# Designing a minibinder against a DUF3168 protein

The target is a DUF3168 domain-containing protein from Hyphomicrobiales, possibly just one domain of the full protein.

Target sequence: MARLATIEAVEARLKAAWSASQWASTPVVGVLNPEARPANGGAHLLVQYPITNAEQISLGAPGANVWRDVGVFSVLVHQPKAKFRLAIEQADAVAAIFRGRWFDGVQCWAPSGAEIDDRNDKALFFVMSVAVPYQADLVG

The design begins as a helical minibinder of 79 residues.

Starting binder sequence: SYEEMLERFRKVLARGQRAYREGKDDDEELKQEMIDAIVVLFRAVFGEDLDAEEIREVAEGFSFLQAVRFLRSLLKLAS

Predicted structure:
């Protein structure tokens, strides 16, 4: 389970970059704004945190240690099936937002590349998935 | 038959994966075989009303690795 500080950093970065892009009309839905999910199955980006592992990496007093989370967050681009070209373009843009970036204590490694998501509901959407490996060092 | 087609495309995927692992990802003929399979499978999975030429146009822009990944995902969805 990802830490709140990591979720805040990731979703703030994505939302800021997205709102400044040509794709701003496609809403971003994350843990911090679940109500933004379109009611009618409309196009959207969904942020998920499927993998997080934590370990202590410093020697210090309780509450003053450095902890390292190593995990993956995913951004799922949902578009109508006829707009599969748009979904692919948006997935590439998401990957570029995070590829090799360091921000707010989060260090992103290279995304795994955009792929067709084979686990989501195919009845409504064509879905592209971008998986972003990361580490986050936090004091606690 | 449908199953014979899937098995043929699985063999194309295996050849693509091997070529990529061996650093032979400049094989344009094999890439075109993967793109041909992608067009067929994409329509089988997401709907035959989708325009085959538009799908092909998009797939022509894939890197070799992207073609391998799309073909793998489509075969999983079609199976």

The site on the target spans a helix bearing F84, R85 and I88, a strand bearing F126 and M128, and loops that contribute K81, E115, I116 and D118. It combines exposed hydrophobic side chains with charges of both signs.

All structures and outcomes here are computed, and none has been tested by experiment. Mutations always refer to the binder. Each variant is made from and compared with the parent, the best design up to that point.

## 1. F42Y/R69Q/L74F

F42, in helix 2, rests against target F84 and F126. In helix 4, R69 hydrogen-bonds to the target's S112 backbone and touches E115, while L74 meets target I116.

Versus the parent, F42Y/R69Q/L74F is predicted to bind far worse. The variant has no reliable placement on the target. Larger side chains may crowd the interface, or the arginine may be missed, but these effects cannot be separated.

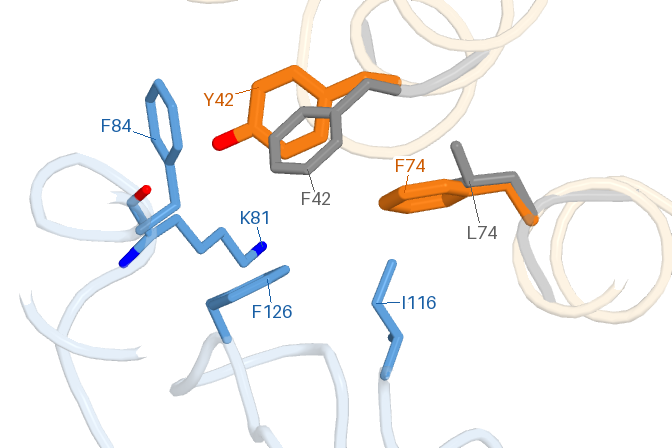
F42Y and L74F overlaid on the parent's pose near target F84, I116 and F126, with old side chains gray, new ones orange and target residues blue. Here and below, any dashes link polar atoms that lie close in one sampled model; the description keeps to bonds found in a majority of the models.

## 2. L50E/S73R/L74F

L50, in the loop after helix 2, touches target A82. S73 only grazes target E115 and I116, and L74 lies against I116.

The computed outcome is a large loss of binding, with no dependable pose. Putting charge in place of leucine, or extra bulk beside target I116, could each be responsible.

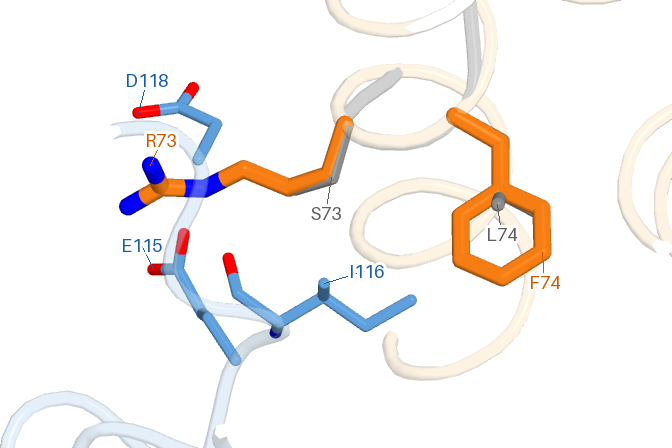
S73R and L74F overlaid on the parent's pose beside target E115, I116 and D118.

## 3. E54P/S73G/L77Y

E54, in helix 3, leans on target F84 and forms a salt bridge with R85. S73 skims target I116, and L77, late in helix 4, contacts target D118 and K122.

With these mutations, the binder is expected to bind much less avidly, and its position becomes uncertain. Proline cannot make the salt bridge, and both proline and glycine tend to destabilize helices, so several causes are plausible.

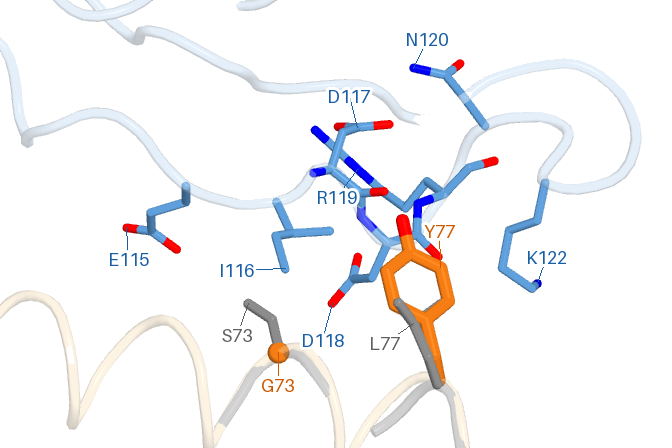
L77Y and S73G overlaid on the parent's pose near target I116, D118 and K122.

## 4. F46Q

F46, in helix 2, lies against target K81 and F126.

Versus the parent, F46Q is predicted to bind worse. Glutamine still reaches F126 but loses K81. Elsewhere, binder S73 settles against target I116, and binder K76 loses its packing with target D118. A broad ring probably covers the lysine's hydrocarbon stem and the nearby phenylalanine better than a slender polar chain can.

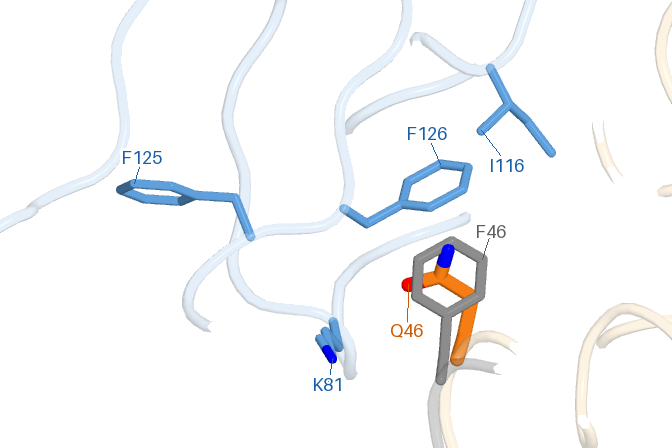
F46Q with target K81, F125 and F126.

## 5. I55V/F70H/R72N

I55, in helix 3, touches target F84. In helix 4, F70 sits among target I88, I116 and M128, and R72 pairs with target E115.

The modelled outcome is a loss of binding. V55 keeps its contact, but H70 gives up I88 and M128, touching E115 and I116 instead, and N72 finds no lasting partner. Binder S73 again meets target I116. Poorer hydrophobic coverage and the missing salt bridge may both contribute.

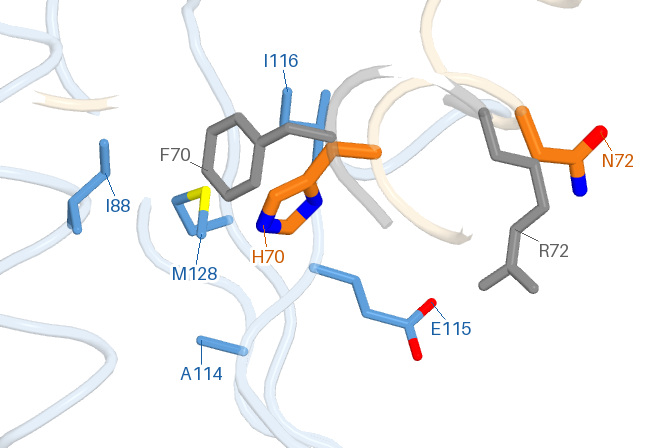
F70H and R72N near target I88, E115, I116 and M128.

## 6. V58Q

V58, in helix 3, nestles against target F84 and R85.

With V58Q, the binder is expected to bind less avidly. Glutamine touches the target from A82 through R85 and makes backbone hydrogen bonds with R85, but the pose shifts. Although binder F46, L50 and E54 pick up contacts around target K81 and A82, E54 leaves F84, and both E54 and E57 lose their salt bridges to R85. The new contacts apparently fail to repay those losses.

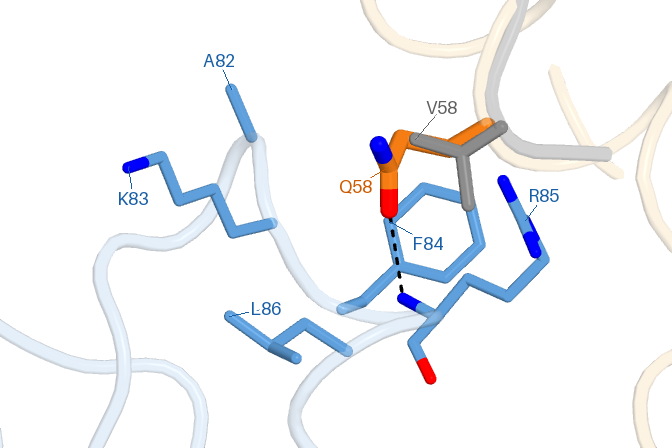
V58Q near target A82, K83, F84 and R85, with the old binder overlaid on the new pose.

## 7. F70M

F70 covers the hydrophobic patch formed by target I88, I116 and M128.

Versus the parent, F70M is predicted to bind worse, and no trustworthy pose emerges. Methionine is also hydrophobic, which suggests that the ring's flat, rigid shape matters here too.

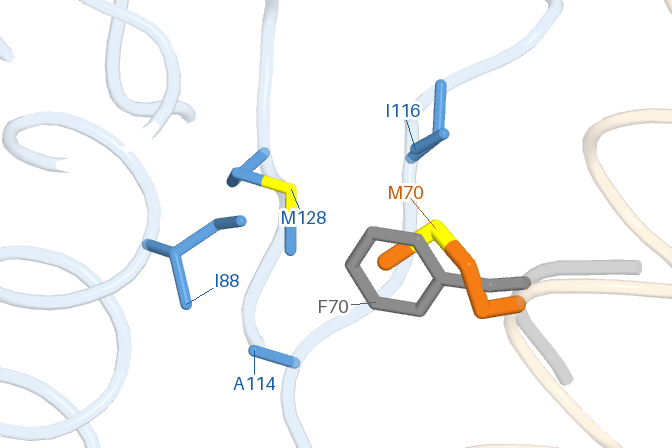
F70M with target I88, A114, I116 and M128.

## 8. E54M

E54 lays its side chain along target F84 and pairs its carboxylate with R85.

The computed outcome is a large loss of binding, without a well-defined complex. Methionine suits a helix and could in principle still touch F84, so the missing negative charge is the likeliest cause.

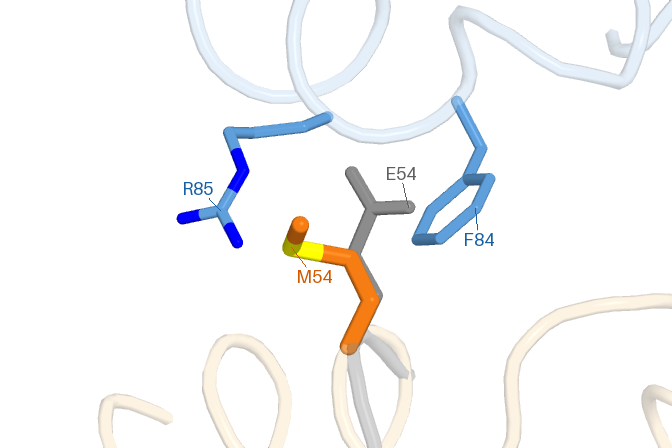
E54M overlaid on the parent's pose beside target F84 and R85.

## 9. F46Y

The ring of F46 spans target K81 and F126.

With F46Y, the binder is expected to bind more avidly, and this variant becomes the parent. Tyrosine keeps both partners, consistent with a preference for a ring here. Binder S73 also meets target I116, but it does so in weaker variants as well, so the contacts do not clearly explain the gain.

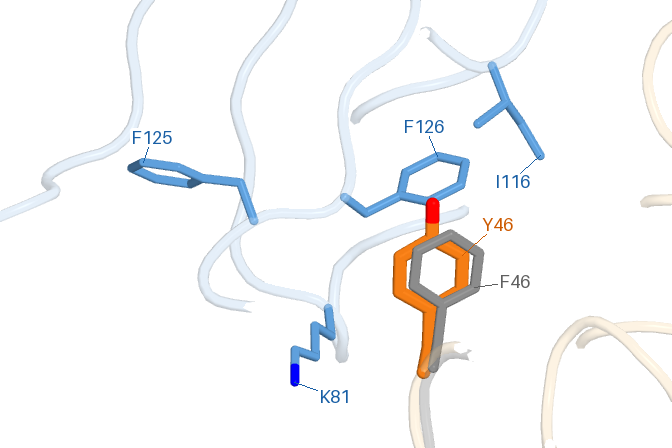
F46Y with target K81, F125 and F126.

## 10. E54P/R69A/L77F

In the new parent, E54 engages target F84 and R85, R69 touches target S112 and hydrogen-bonds to its backbone, and L77 rests on target D118.

Versus the parent, this variant is predicted to bind far worse and cannot be placed with confidence. Given the result for E54M, losing the glutamate may be enough, which leaves the other mutations hard to judge.

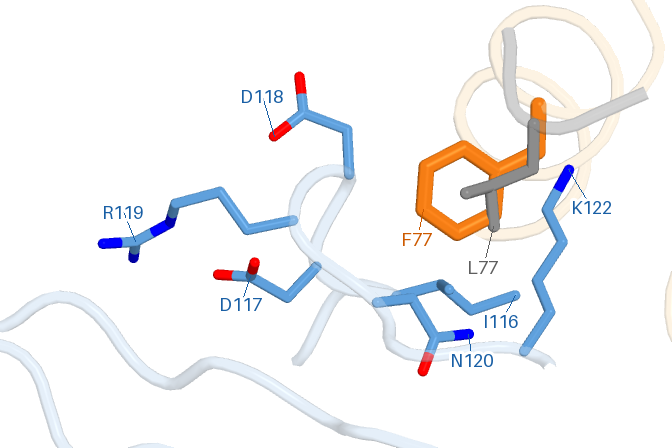
L77F near target I116, D118 and K122.

## 11. L77R

L77 sits against target D118, near the binder's C terminus.

The modelled outcome is a large loss of binding. Arginine only brushes target D117, D118 and K122, and binder S73 loses the hydrogen bond it makes in this parent to the target's I116 backbone. Nearby aspartates do not guarantee a salt bridge, and leucine's compact shape probably seats this end of the helix better.

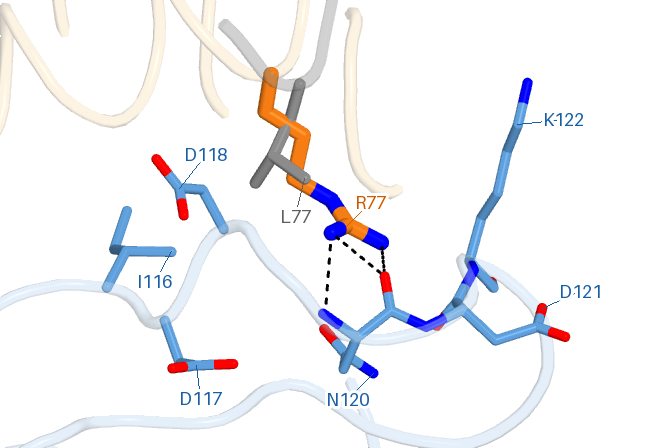
L77R near target D117, D118 and K122.

## 12. E54R

E54 offers a negative charge to target R85 while touching F84.

With E54R, the binder is expected to bind much less avidly, and its placement is unresolved. Arginine would face another positive charge. Together with the proline and methionine variants, this points to a need for the acidic side chain.

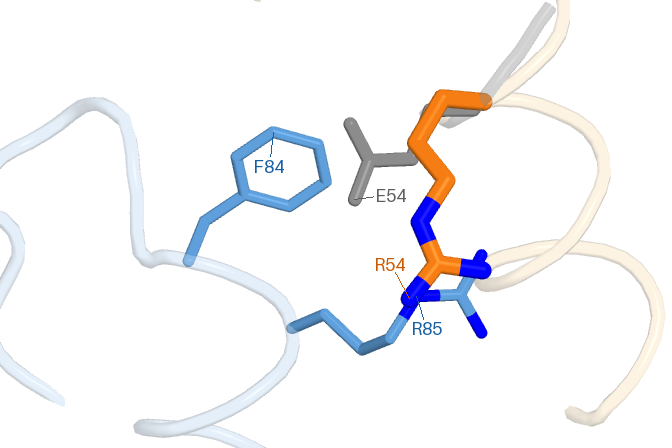
E54R overlaid on the parent's pose beside target F84 and R85.

## 13. F42M

F42 contacts the rings of target F84 and F126.

Versus the parent, F42M is predicted to bind better, and it is carried forward. Methionine touches the same residues, so the contacts alone do not account for the improvement. Its flexible hydrophobic chain may fit against these rings more comfortably than another ring does.

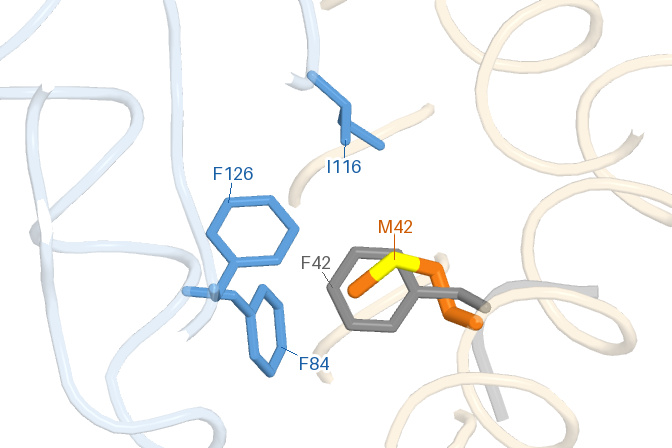
F42M with target F84, I116 and F126.

## 14. L50E

In the current parent, the loop residue L50 lies against target F84.

The computed outcome is a large loss of binding, with no credible pose. A carboxylate beside a phenylalanine ring would probably shed water without gaining a partner. This mutation could also have been enough to undermine variant 2.

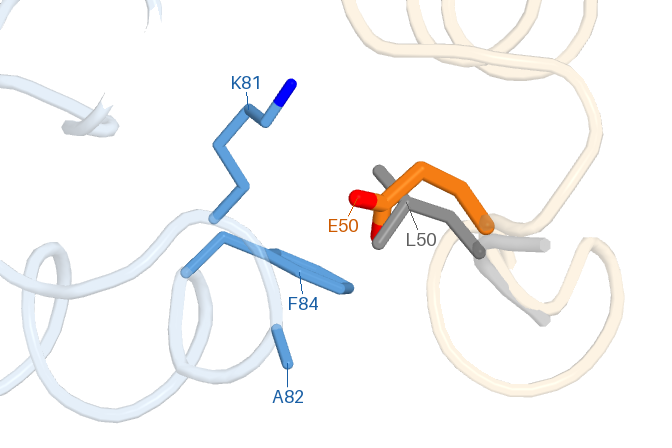
L50E near target K81, A82 and F84.

## 15. M42Q/Y46T/F70W

M42 touches target F84 and F126, and Y46 reaches target K81, K122 and F126. F70 covers target I88, I116 and M128.

With these mutations, the binder is expected to bind much less avidly, and no reliable complex is found. Helix 2 loses hydrophobic surface, while tryptophan may be too large for its patch. The blame cannot be assigned to any one change.

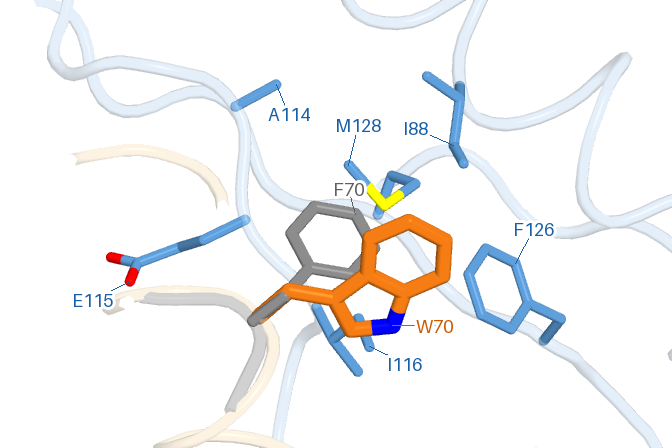
F70W overlaid on the parent's pose among target I88, I116, F126 and M128.

## 16. Q66R/S73A/K76R

These positions all lie in helix 4. Q66 has no persistent target contact, S73 touches target I116 and hydrogen-bonds to its backbone, and K76 leans on target D118 and forms a salt bridge with it.

Versus the parent, this variant is predicted to bind better and takes its place. R66 forms a new salt bridge with target D92, A73 stays against I116 without the hydrogen bond, and R76 keeps the pairing with D118. The added salt bridge is a plausible cause, though alanine's preference for helices may also help.

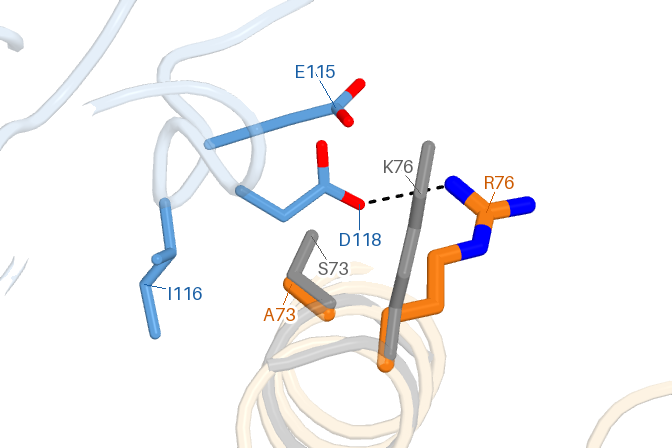
S73A and K76R beside target E115, I116 and D118.

## 17. R76K

R76 forms a salt bridge with target D118.

The modelled outcome is no real change in binding, so the parent keeps R76. Lysine retains the salt bridge and also lies against D118. Either positive side chain seems to serve, suggesting that the previous gain comes from Q66R, S73A or both.

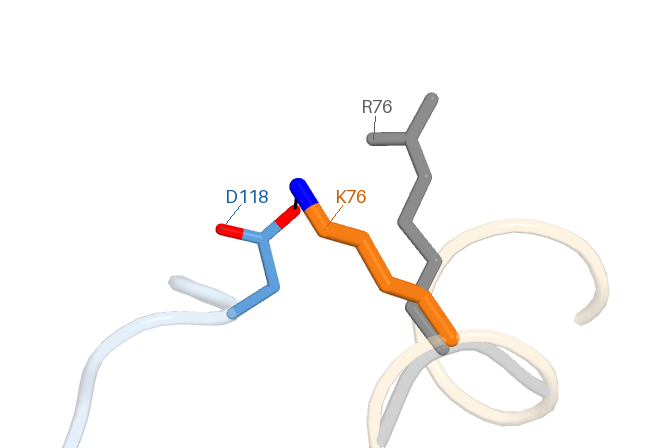
R76K with target D118.

## 18. M42V/Y46F/A73S

M42 meets target F84 and F126, Y46 meets target K81 and F126, and A73 rests on target I116.

With these mutations, the binder is expected to bind much less avidly. V42 has no consistent contact, and binder L50 slips from target F84 to A82. F46 keeps its partners, adding K122 and a backbone hydrogen bond to K81, while S73 regains its hydrogen bond to I116. Valine is probably too short to reach the target's rings, although reversing the favorable F46Y, or restoring serine, may share the cost.

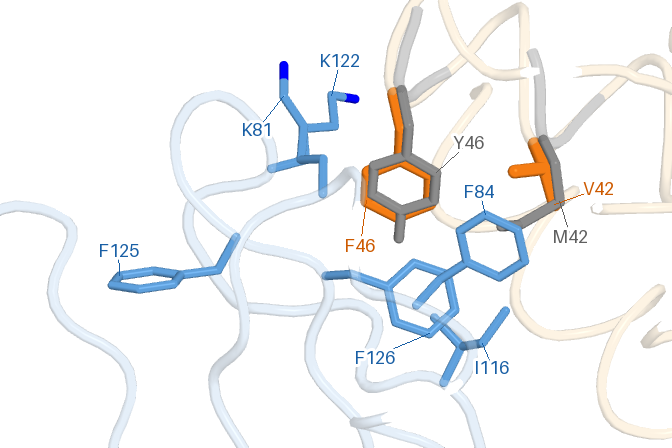
Y46F and M42V near target K81, F84, K122 and F126.

## 19. L50D/R66K/F70L

L50 touches target F84, R66 pairs with target D92, and F70 contacts target I88, I116, F126 and M128.

Versus the parent, this variant is predicted to bind far worse, with its pose left uncertain. An acid at position 50 and the loss of the ring at 70 both echo earlier unfavorable mutations. The effect of R66K itself remains unknown.

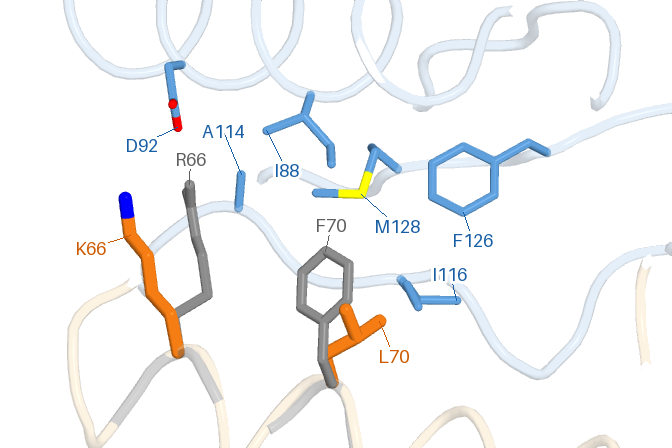
F70L and R66K overlaid on the parent's pose near target I88, D92, I116 and M128.

## The final design

The best design is variant 16, which differs from the start by F42M/F46Y/Q66R/S73A/K76R. It is predicted to bind far better than the starting binder, and its interface is modelled with confidence.

Final binder sequence: SYEEMLERFRKVLARGQRAYREGKDDDEELKQEMIDAIVVLMRAVYGEDLDAEEIREVAEGFSFLRAVRFLRALLRLAS

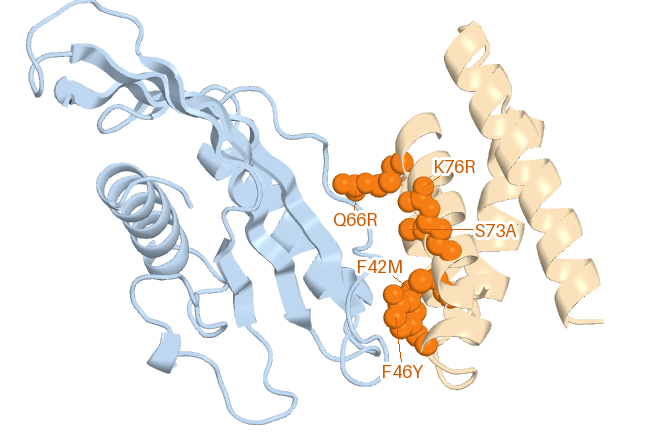
The whole final complex, with the target pale blue, the binder pale orange and side chains that differ from the start as orange spheres.

## What this target wants from a binder

The predictions favor well-fitted hydrophobic side chains around target F84 and F126: methionine at binder position 42, tyrosine at 46, leucine at 50 and valine at 58, with I55 alongside. Over target I88, I116 and M128, they favor phenylalanine at 70. Binder F62, A73 and L74 extend that surface, though their individual contributions are untested.

The favored design also matches the surrounding charges. Binder E54 and E57 face target R85, with the strongest evidence for E54. Binder R66 pairs with target D92 and R72 with target E115, while either arginine or lysine at 76 suits target D118.

The predictions argue against removing the acid at 54, adding one at 50, giving up the rings at 46 or 70, and placing glutamine at 58 or arginine at 77. Extra bulk at 73 or 74 and a short or polar side chain at 42 also look risky, but appear only in combination with other mutations.